Mutants of a Two-Helix Minibinder Against an ACB Domain-Containing Protein

The target is an ACB domain-containing protein from a eukaryote.

Target sequence: MSLAENFEAAAAEVKTFTTKPTNEDLLALYGLYKQAKEGDNTTGKPWAVQVEASAKWNAWDSNKGITKEAAMEKYIALVADLKKKYM

Starting binder sequence: SLEEMVSDYFEYVREALKEFIKEEGKKFKDEEDFVEFLFEVAKENEIAQLEVQYFPGSYDEEKVEEFFAENREEFKELLAKKFRKLIKEQ

In silico complex, binder last:
């Protein structure tokens, strides 16, 4: 299977977790998914009072500089690790 | 209850809000203007939390919008009370 196909399969597995992941793990998954699909974050940083929007922004922005392909690989690896915790 | 929900939310954002008021508070015309901003931020925070919680899946966006629309005035009144108390403590 291609890298892109394996990435989408990993994303589908996240939807099937039987235990709710921590917010930290959810944000890590979100940030890598955004980098894999859209590349570097070019959006403006939210106000600090927008606490949840800021957490999302930081999670995506923290991956700036890696390729979409590298983000897919990291996402797949992260999902494999998280399955041990939440499946 | 809505009162408990707003209270819990306000405590969650309290420290970030203090900092925001110091840095950006003068940009608002009056209390009503600022409370309107706080209401929109509360909605945006709830949406952002749900987006991450269910990602890459989805949540019922329409239901969330209806909740905030139906409770808009009461939510804002409760936020205004919390805001006034916060300012008085400063």
């Amino acid at each position: 299977m291609s890298l892109a196909e394996n990435f989408e399969a990993a994303a589908a597995e996240v939807k099937t977790f039987t235990t709710k992941p921590t917010n930290e793990d959810l944000l890590a998954l979100y940030g890598l998914y955004k980098q894999a699909k859209e590349g570097d974050n070019t959006t403006g940083k939210p106000w600090a009072v927008q606490v949840e929007a800021s957490a999302k922004w930081n999670a995506w922005d923290s991956n700036k500089g890696i390729t979409k392909e590298a983000a897919m690989e990291k996402y797949i690896a992260l999902v494999a690790d998280l399955k041990k915790k939440y499946m | 209850s809505l009162e408990e929900m707003v209270s819990d939310y306000f405590e969650y954002v309290r420290e970030a809000l203090k900092e925001f008021i110091k840095e950006e508070g003068k940009k608002f015309k009056d209390e009503e203007d600022f409370v309107e901003f706080l209401f929109e931020v509360a909605k945006e925070n709830e949406i952002a939390q749900l987006e991450v919680q269910y990602f890459p899946g989805s949540y019922d966006e329409e239901k969330v919008e209806e909740f905030f629309a139906e409770n808009r005035e009461e939510f804002k009144e409760l936020l205004a009370k919390k805001f006034r108390k916060l300012i008085k403590e400063q």

Nothing here has been measured in a laboratory: structures and outcomes alike are computed, and every effect described is a prediction.

1. The first template is the starting design itself. What happens if phenylalanine 20 to tryptophan is combined with phenylalanine 55 to leucine? Phe20, on the binder's first helix, lies against Trp47 and Val49 of the target. Phe55, in the loop after the second helix, rests on the target's Tyr30 and Tyr33. The pair is predicted to diminish binding greatly, so the template stays as it is. The modelled complex no longer settles into a pose that can be trusted, which leaves no new contacts to read. The larger tryptophan may be too bulky for Phe20's place, but the two substitutions cannot be told apart.

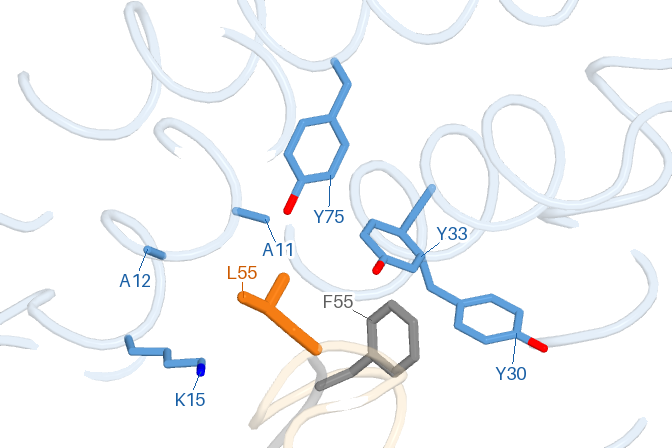
Phenylalanine 55 to leucine, with the old side chain in gray, the new one in orange and target residues, among them Tyr30 and Tyr33, in blue. Dashes in these pictures mark polar contacts in a single prediction; the text follows the consensus of the predictions, so the two can differ.

2. Can small changes in the middle of the first helix matter? This mutant takes valine 13 to alanine and alanine 16 to proline. Val13 only grazes the target's Val51, and Ala16 has slight contact with Ala48, Val49 and Val51. The mutant is computed to be favorable and becomes the new template. Pro16 now sits firmly against Ala48 and Val49, while Ala13 still touches Val49 and Val51 lightly. Nearby, the binder's Tyr9 gains a hydrogen bond to the backbone of Val49, and Tyr12 loses its bond to Glu52. Proline is often a poor guest inside a helix, so the gain is not an obvious one; the added nonpolar contact is a likely reason.

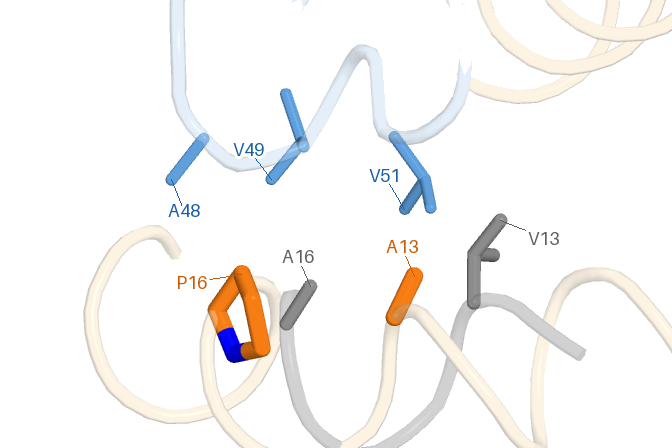
Alanine 16 to proline and valine 13 to alanine, near target residues Ala48, Val49 and Val51.

3. What does charge do beside the target's Glu52? Tyrosine 12 to lysine, on the first helix, is paired with asparagine 45 to aspartate, on the second. Tyr12 lies against the target's Val51, and Asn45 hydrogen-bonds to the backbone of Glu52. Predicted binding is about the same, and the template is kept. Lys12 stays on Val51 and forms a salt bridge with Glu52. Asp45 hydrogen-bonds to the backbone of both Val51 and Glu52, but brings its negative charge close to that of Glu52. Perhaps that repulsion offsets the new attraction.

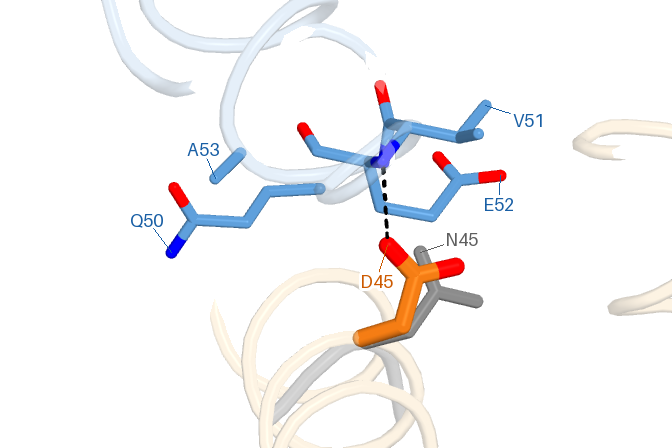
Asparagine 45 to aspartate, near target residues Gln50, Val51, Glu52 and Ala53.

4. Does a shorter acid still serve at position 51, and does position 53 accept a positive charge? The substitutions are glutamate 51 to aspartate and glutamine 53 to arginine, both near the end of the second helix. Glu51 forms a salt bridge with the target's Lys56, and Gln53 lies against its Lys20. Predicted binding is far weaker, and neither change is kept. Asp51 holds on to the salt bridge, but Arg53 sets a positive charge beside Lys20, and the binder's Pro56 loses its contacts with Lys15 and Tyr33. Repulsion between Arg53 and Lys20 is a plausible part of the cause.

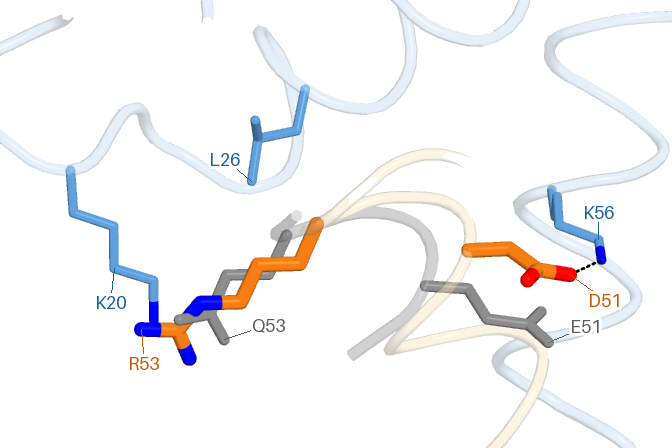
Glutamine 53 to arginine and glutamate 51 to aspartate, near target residues Lys20, Leu26 and Lys56.

5. How much change can three separate contact points take at once? Here alanine 13 goes to aspartate, leucine 17 to isoleucine and proline 56 to tyrosine. Ala13 lightly touches the target's Val49 and Val51, Leu17 on the same helix lies against Val49, and Pro56, in the loop, rests on Ala11, Lys15 and Tyr33. The combination is computed to be strongly unfavorable, and the template stands. No reliable pose emerges, so the contacts cannot say which change is to blame. One suspect is Asp13, which would place a charge beside nonpolar valines.

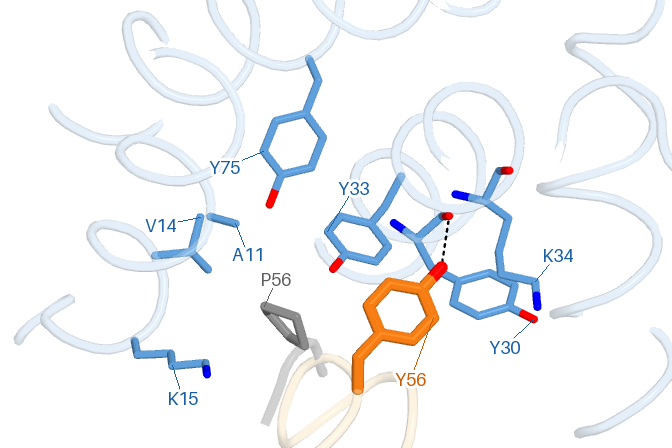
Proline 56 to tyrosine, with target residues including Ala11, Val14, Lys15, Tyr30 and Tyr33.

6. What if asparagine 45 to aspartate returns in other company, with serine 7 to aspartate and valine 41 to alanine? Ser7, on the first helix, has no lasting contact with the target. Val41, on the second, lies against Val49, and Asn45 hydrogen-bonds to the backbone of Glu52. This mutant is predicted to boost binding, and all three substitutions are carried forward. Asp45 now hydrogen-bonds to the backbone of Val51, Glu52 and Ala53, while Ala41 only skims Val49 and Gln50. Asp7 still makes no lasting contact. The extra hydrogen bonds are a likely help, though Asp45 brought no clear gain alongside Lys12, so the credit stays shared.

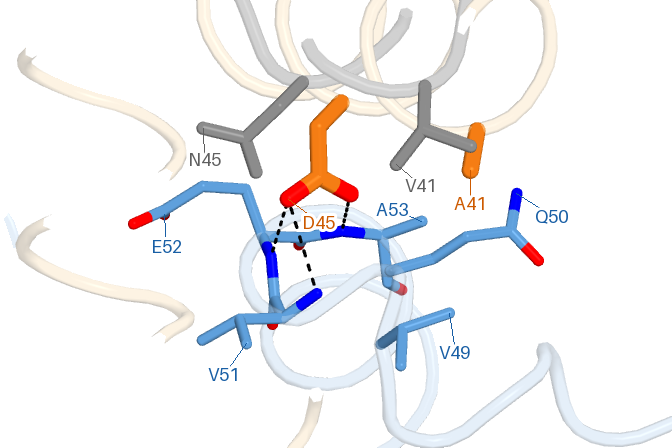
Asparagine 45 to aspartate and valine 41 to alanine, near target residues Val49, Gln50, Val51, Glu52 and Ala53.

7. Will a hydroxyl group be welcome at position 20, and lysine at position 53? Phenylalanine 20 to tyrosine is joined by glutamine 53 to lysine. Phe20 lies against the target's Trp47 and Val49, and Gln53 against Lys20. Predicted binding is much weaker, and the template does not change. Tyr20 keeps Val49 but loses Trp47, and Lys53 points its charge toward Lys20. Repulsion between the two lysines may contribute, as it may have with Arg53.

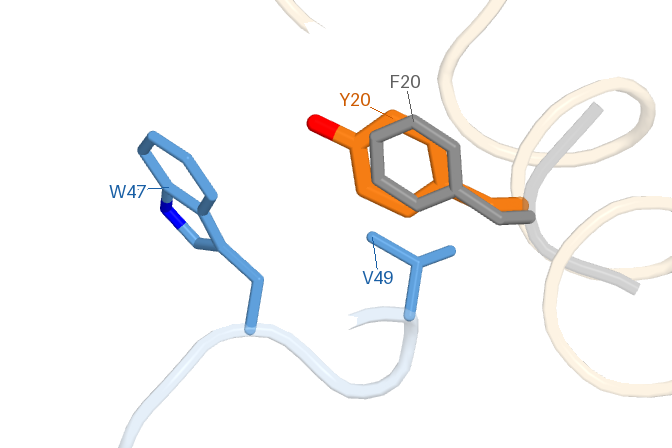
Phenylalanine 20 to tyrosine, near target residues Trp47 and Val49.

8. Can two aromatic residues both give way to lysine? Tyrosine 12 to lysine comes back, now with phenylalanine 37 to lysine on the second helix. Tyr12 lies against the target's Val51 and Glu52, and Phe37 against Trp47 and Val49. The mutant is computed to be favorable, and both lysines enter the template. Lys12 keeps its predecessor's contacts and adds a salt bridge with Glu52. Lys37 merely brushes Trp47, but the binder's Phe34 and Ala41 now lie against that tryptophan. The attraction between Lys12 and Glu52 is a reasonable explanation, though the pair was tested together.

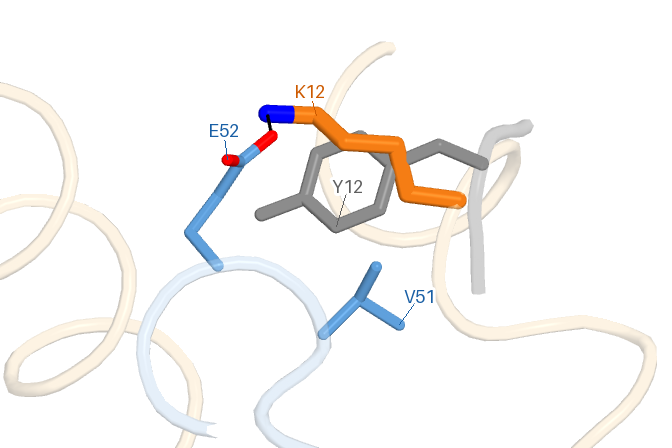
Tyrosine 12 to lysine, near target residues Val51 and Glu52.

9. What follows from leucine 2 to valine, tyrosine 9 to phenylalanine and phenylalanine 55 to asparagine? Leu2, near the start of the first helix, has no lasting contact with the target. Tyr9 hydrogen-bonds to the backbone of Val49, and Phe55 rests on Tyr30 and Tyr33. There is no clear change in predicted binding, and the template is retained. Phe9 trades the hydrogen bond for nonpolar contact with Val49, and Asn55 has only a faint touch on Tyr33. Pro56 moves from Ala11 and Lys15 toward Tyr30, while the binder's Leu38 reaches Trp47. Gains and losses may simply cancel.

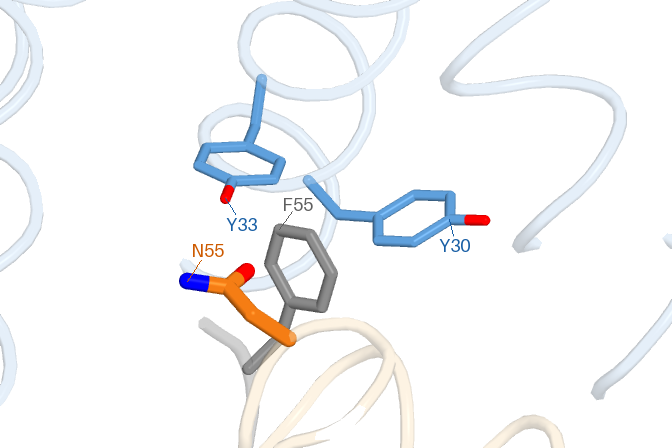
Phenylalanine 55 to asparagine, near target residues Tyr30 and Tyr33.

10. And if Tyr9 is left alone, with only leucine 2 to valine and phenylalanine 55 to asparagine? The old residues are as before: Leu2 away from the target, Phe55 on Tyr30 and Tyr33. Again predicted binding hardly moves, and the template is unchanged. Asn55 stays against Tyr30 but gives up Tyr33, and Val2 remains without lasting contact. A tyrosine has a polar hydroxyl as well as a ring, which may be why a polar neighbor is tolerated here.

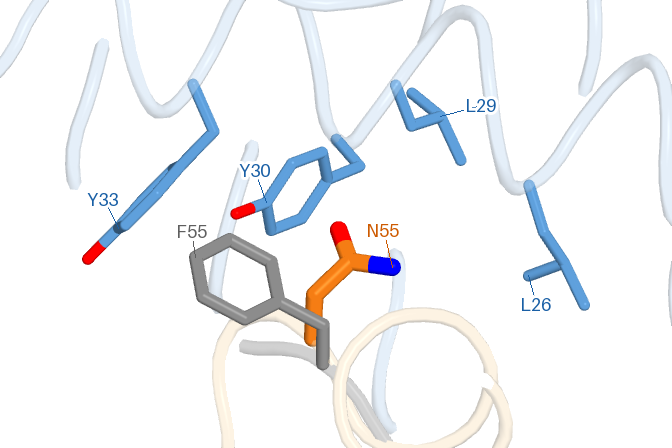
Phenylalanine 55 to asparagine, near target residues Leu26, Leu29, Tyr30 and Tyr33.

11. Does position 37 need its lysine? Lysine 37 goes back to phenylalanine, together with tyrosine 9 to phenylalanine. Lys37 has only a glancing contact with the target's Trp47, and Tyr9 hydrogen-bonds to the backbone of Val49. The mutant is predicted to bind about as well as the template, which therefore stays. Phe37 settles against Trp47 and Val49, but Phe34 and Ala41 lose their hold on Trp47. Phe9 only grazes Val49, without the hydrogen bond. The nonpolar contact regained at position 37 may balance what is lost around it.

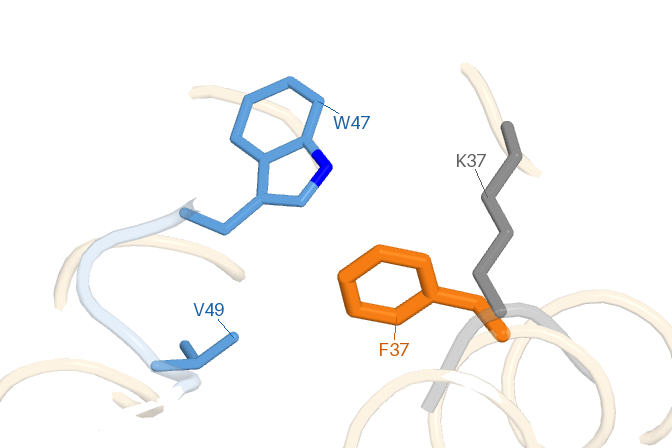
Lysine 37 to phenylalanine, near target residues Trp47 and Val49.

12. Can a nonpolar side chain replace the acid at position 51? Glutamate 51 to methionine is tried with phenylalanine 55 to leucine. Glu51 forms the salt bridge with the target's Lys56, and Phe55 rests on Tyr30 and Tyr33. Predicted binding is weaker, and the template is kept. Met51 still touches Lys56 but has no charge to offer it, while Leu55 keeps both tyrosines. Loss of the salt bridge is the likelier reason, though Leu55 is not cleared.

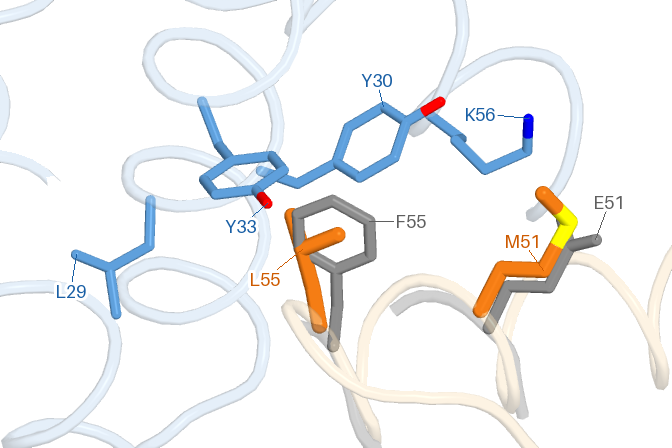
Phenylalanine 55 to leucine and glutamate 51 to methionine, near target residues Leu29, Tyr30, Tyr33 and Lys56.

13. What of larger rings at the binder's edge? The substitutions are alanine 13 to glycine, glutamate 51 to tyrosine and proline 56 to tryptophan. Ala13 lightly touches Val49 and Val51, Glu51 pairs with Lys56, and Pro56 rests on Ala11, Val14, Lys15 and Tyr33 of the target. Together they are predicted to diminish binding severely, and none is adopted. The model finds no dependable pose. Tyr51 cannot supply the negative charge that faces Lys56, which may be one cause among three.

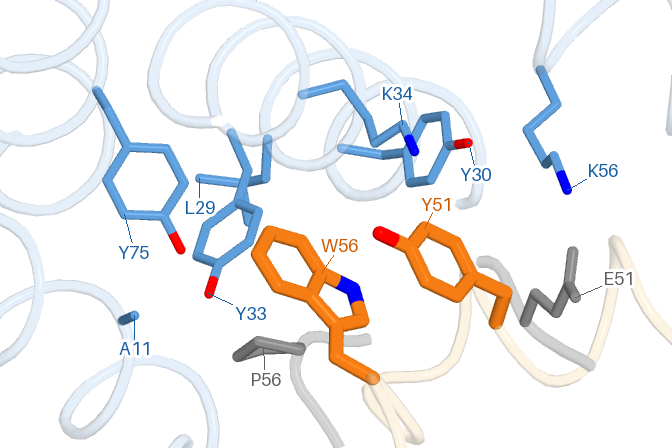
Proline 56 to tryptophan and glutamate 51 to tyrosine, the mutant laid onto the earlier design's pose, with target residues including Tyr30, Tyr33 and Lys56.

14. Are the leucines facing Val49 open to polar replacements? Leucine 17 to aspartate, on the first helix, is combined with leucine 38 to histidine, on the second. Leu17 lies squarely against the target's Val49, and Leu38 touches it lightly. The result is computed to be highly unfavorable, and the template remains. No trustworthy pose is left to inspect. A charged aspartate is a poor match for a nonpolar valine, which probably counts, but the share due to His38 is unknown.

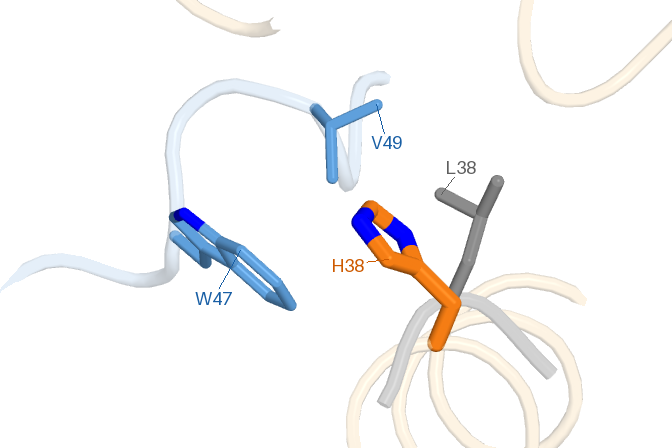
Leucine 38 to histidine, near target residues Trp47 and Val49.

15. Could an acid at position 56 exploit the target's Lys15? Proline 56 to glutamate is made along with glutamate 44 to asparagine. Pro56 rests on Ala11, Val14, Lys15 and Tyr33, and Glu44, on the second helix, lightly touches Gln50. Predicted binding is weaker, and the template holds. Glu56 makes no lasting contact, not even with Lys15, and Phe55 leaves Tyr30 and Tyr33 for Val14. Asn44 touches Gln50 much as Glu44 does. Losing the nonpolar contact of Pro56 is a probable reason.

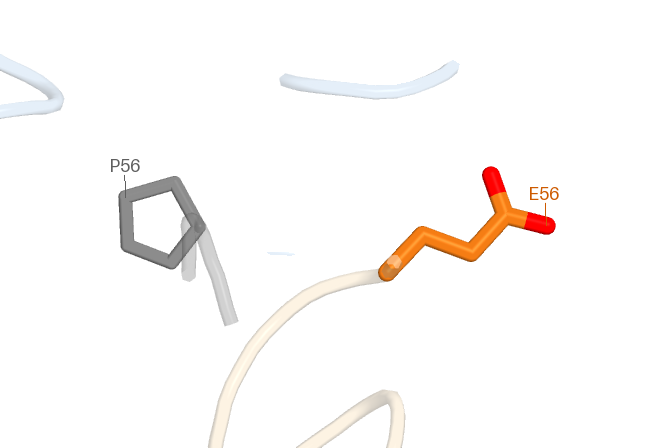
Proline 56 to glutamate, the old binder laid onto the new pose, with no target residue close enough to be drawn.

16. If a positive charge faces Lys20 badly, does a negative one help? Glutamine 53 to aspartate is tested with phenylalanine 20 to tyrosine and aspartate 45 to glutamate. Gln53 lies against Lys20, Phe20 against Trp47, and Asp45 hydrogen-bonds to the backbone of Val51, Glu52 and Ala53. The mutant is computed to be unfavorable, and the template is not replaced. Yet Asp53 does form a salt bridge with Lys20, Tyr20 stays on Trp47 and Glu45 repeats the contacts of Asp45. Elsewhere Tyr9 loses its hydrogen bond and Lys12 its close contact with Val51 and Glu52. The contacts do not show clearly why binding should suffer.

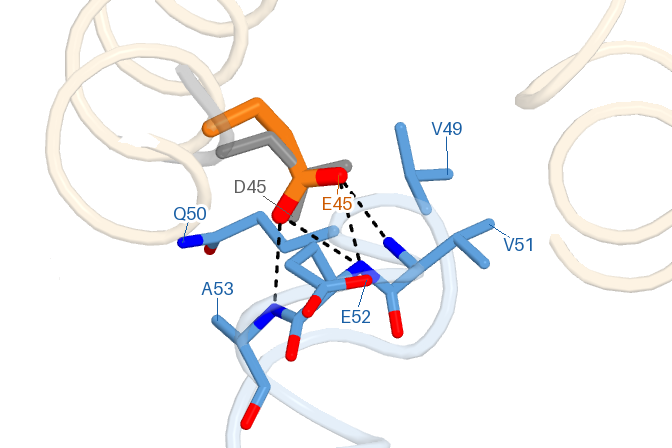
Aspartate 45 to glutamate, near target residues Val49, Gln50, Val51, Glu52 and Ala53.

17. What does a still larger ring do at position 9? Tyrosine 9 to tryptophan arrives with glutamate 19 to lysine and phenylalanine 55 to asparagine. Tyr9 hydrogen-bonds to the backbone of Val49, Glu19, on the first helix, has no lasting contact, and Phe55 rests on Tyr30 and Tyr33. Predicted binding is stronger, and all three substitutions join the template. Trp9 lies against Val49, Asn55 keeps both tyrosines, and Lys19 remains clear of the target. Asn55 made little difference beside Val2, so the gain more likely involves Trp9, with its broad nonpolar surface, or Lys19; no mutant separates them.

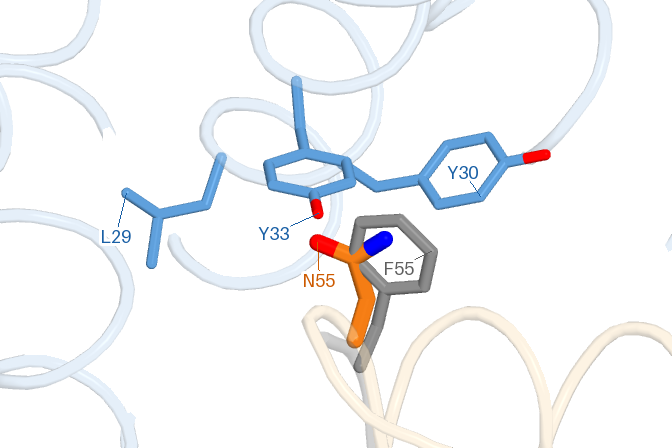
Phenylalanine 55 to asparagine, near target residues Leu29, Tyr30 and Tyr33.

18. Do the charged residues around the interface earn their place? Lysine 12 to leucine, glutamate 44 to isoleucine and glutamate 51 to lysine change three at once. Lys12 forms a salt bridge with the target's Glu52, Glu44 hydrogen-bonds to Gln50, and Glu51 pairs with Lys56. Predicted binding is far weaker, and the template is left alone. The modelled pose cannot be relied on. Two salt bridges lose their partners, and Lys51 would meet Lys56 with like charge, a likely source of trouble, though not an isolated one.

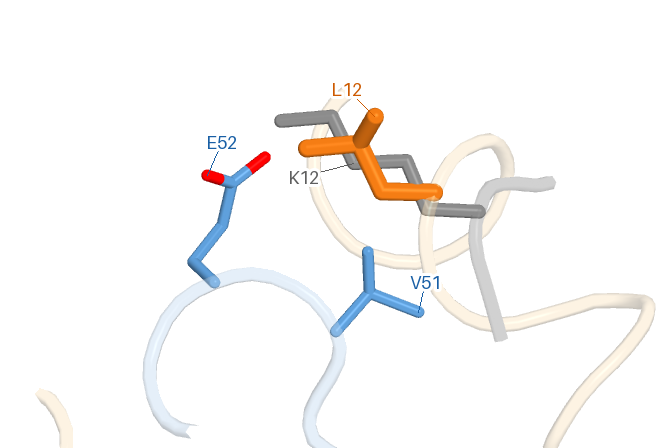
Lysine 12 to leucine, the mutant laid onto the earlier design's pose, near target residues Val51 and Glu52.

The best design overall is therefore the mutant from paragraph 17, whose predicted binding is far stronger than that of the starting design.

Final binder sequence: SLEEMVDDWFEKAREPLKKFIKEEGKKFKDEEDFVEKLFEAAKEDEIAQLEVQYNPGSYDEEKVEEFFAENREEFKELLAKKFRKLIKEQ

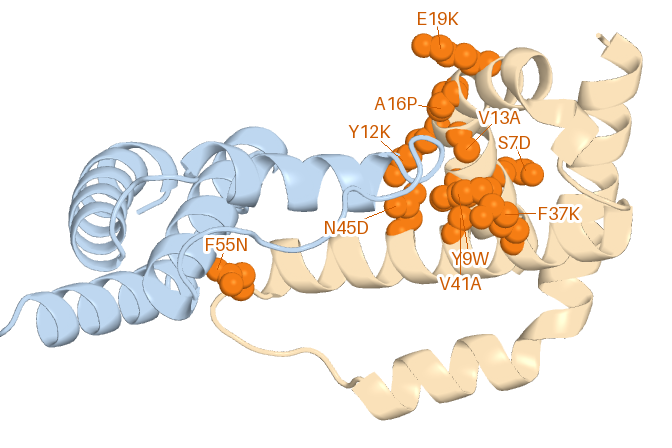
The whole final complex, with the target in pale blue, the binder in pale orange and the side chains that differ from the start as orange spheres.

What does this target want from a binder? The predictions favor a nonpolar center facing the target's Trp47 and Val49. In the final model Trp9, Leu17, Phe20, Phe34 and Leu38 supply it, with Pro16 alongside. Every mutant altering Leu17 or Phe20 is predicted to be weaker, though always with other changes present. Position 37 is more forgiving, since lysine and phenylalanine come out about equal there.

Around that center, charge should match. Lys12 suits Glu52, and Glu51 suits Lys56; aspartate, methionine, tyrosine and lysine at position 51 all appear in weaker mutants. At position 45, a short acid that hydrogen-bonds to the backbone of Val51, Glu52 and Ala53 is favored, and the longer glutamate appears only in a weaker combination. At position 53, near Lys20, neutral glutamine is the safest choice seen: both mutants with a positive charge there fare badly, and the one with aspartate gains nothing overall.

In the loop, Pro56 should stay, a compact nonpolar residue against Ala11, Val14, Lys15 and Tyr33; tyrosine, tryptophan and glutamate there all belong to weaker mutants. Beside it, facing Tyr30 and Tyr33, asparagine is tolerated as well as phenylalanine, while leucine appears only in weaker pairs. Above all, the predictions advise against putting charge on Val49 or like charge beside the target's lysines. Most substitutions were tested in company, so these remain leanings rather than rules.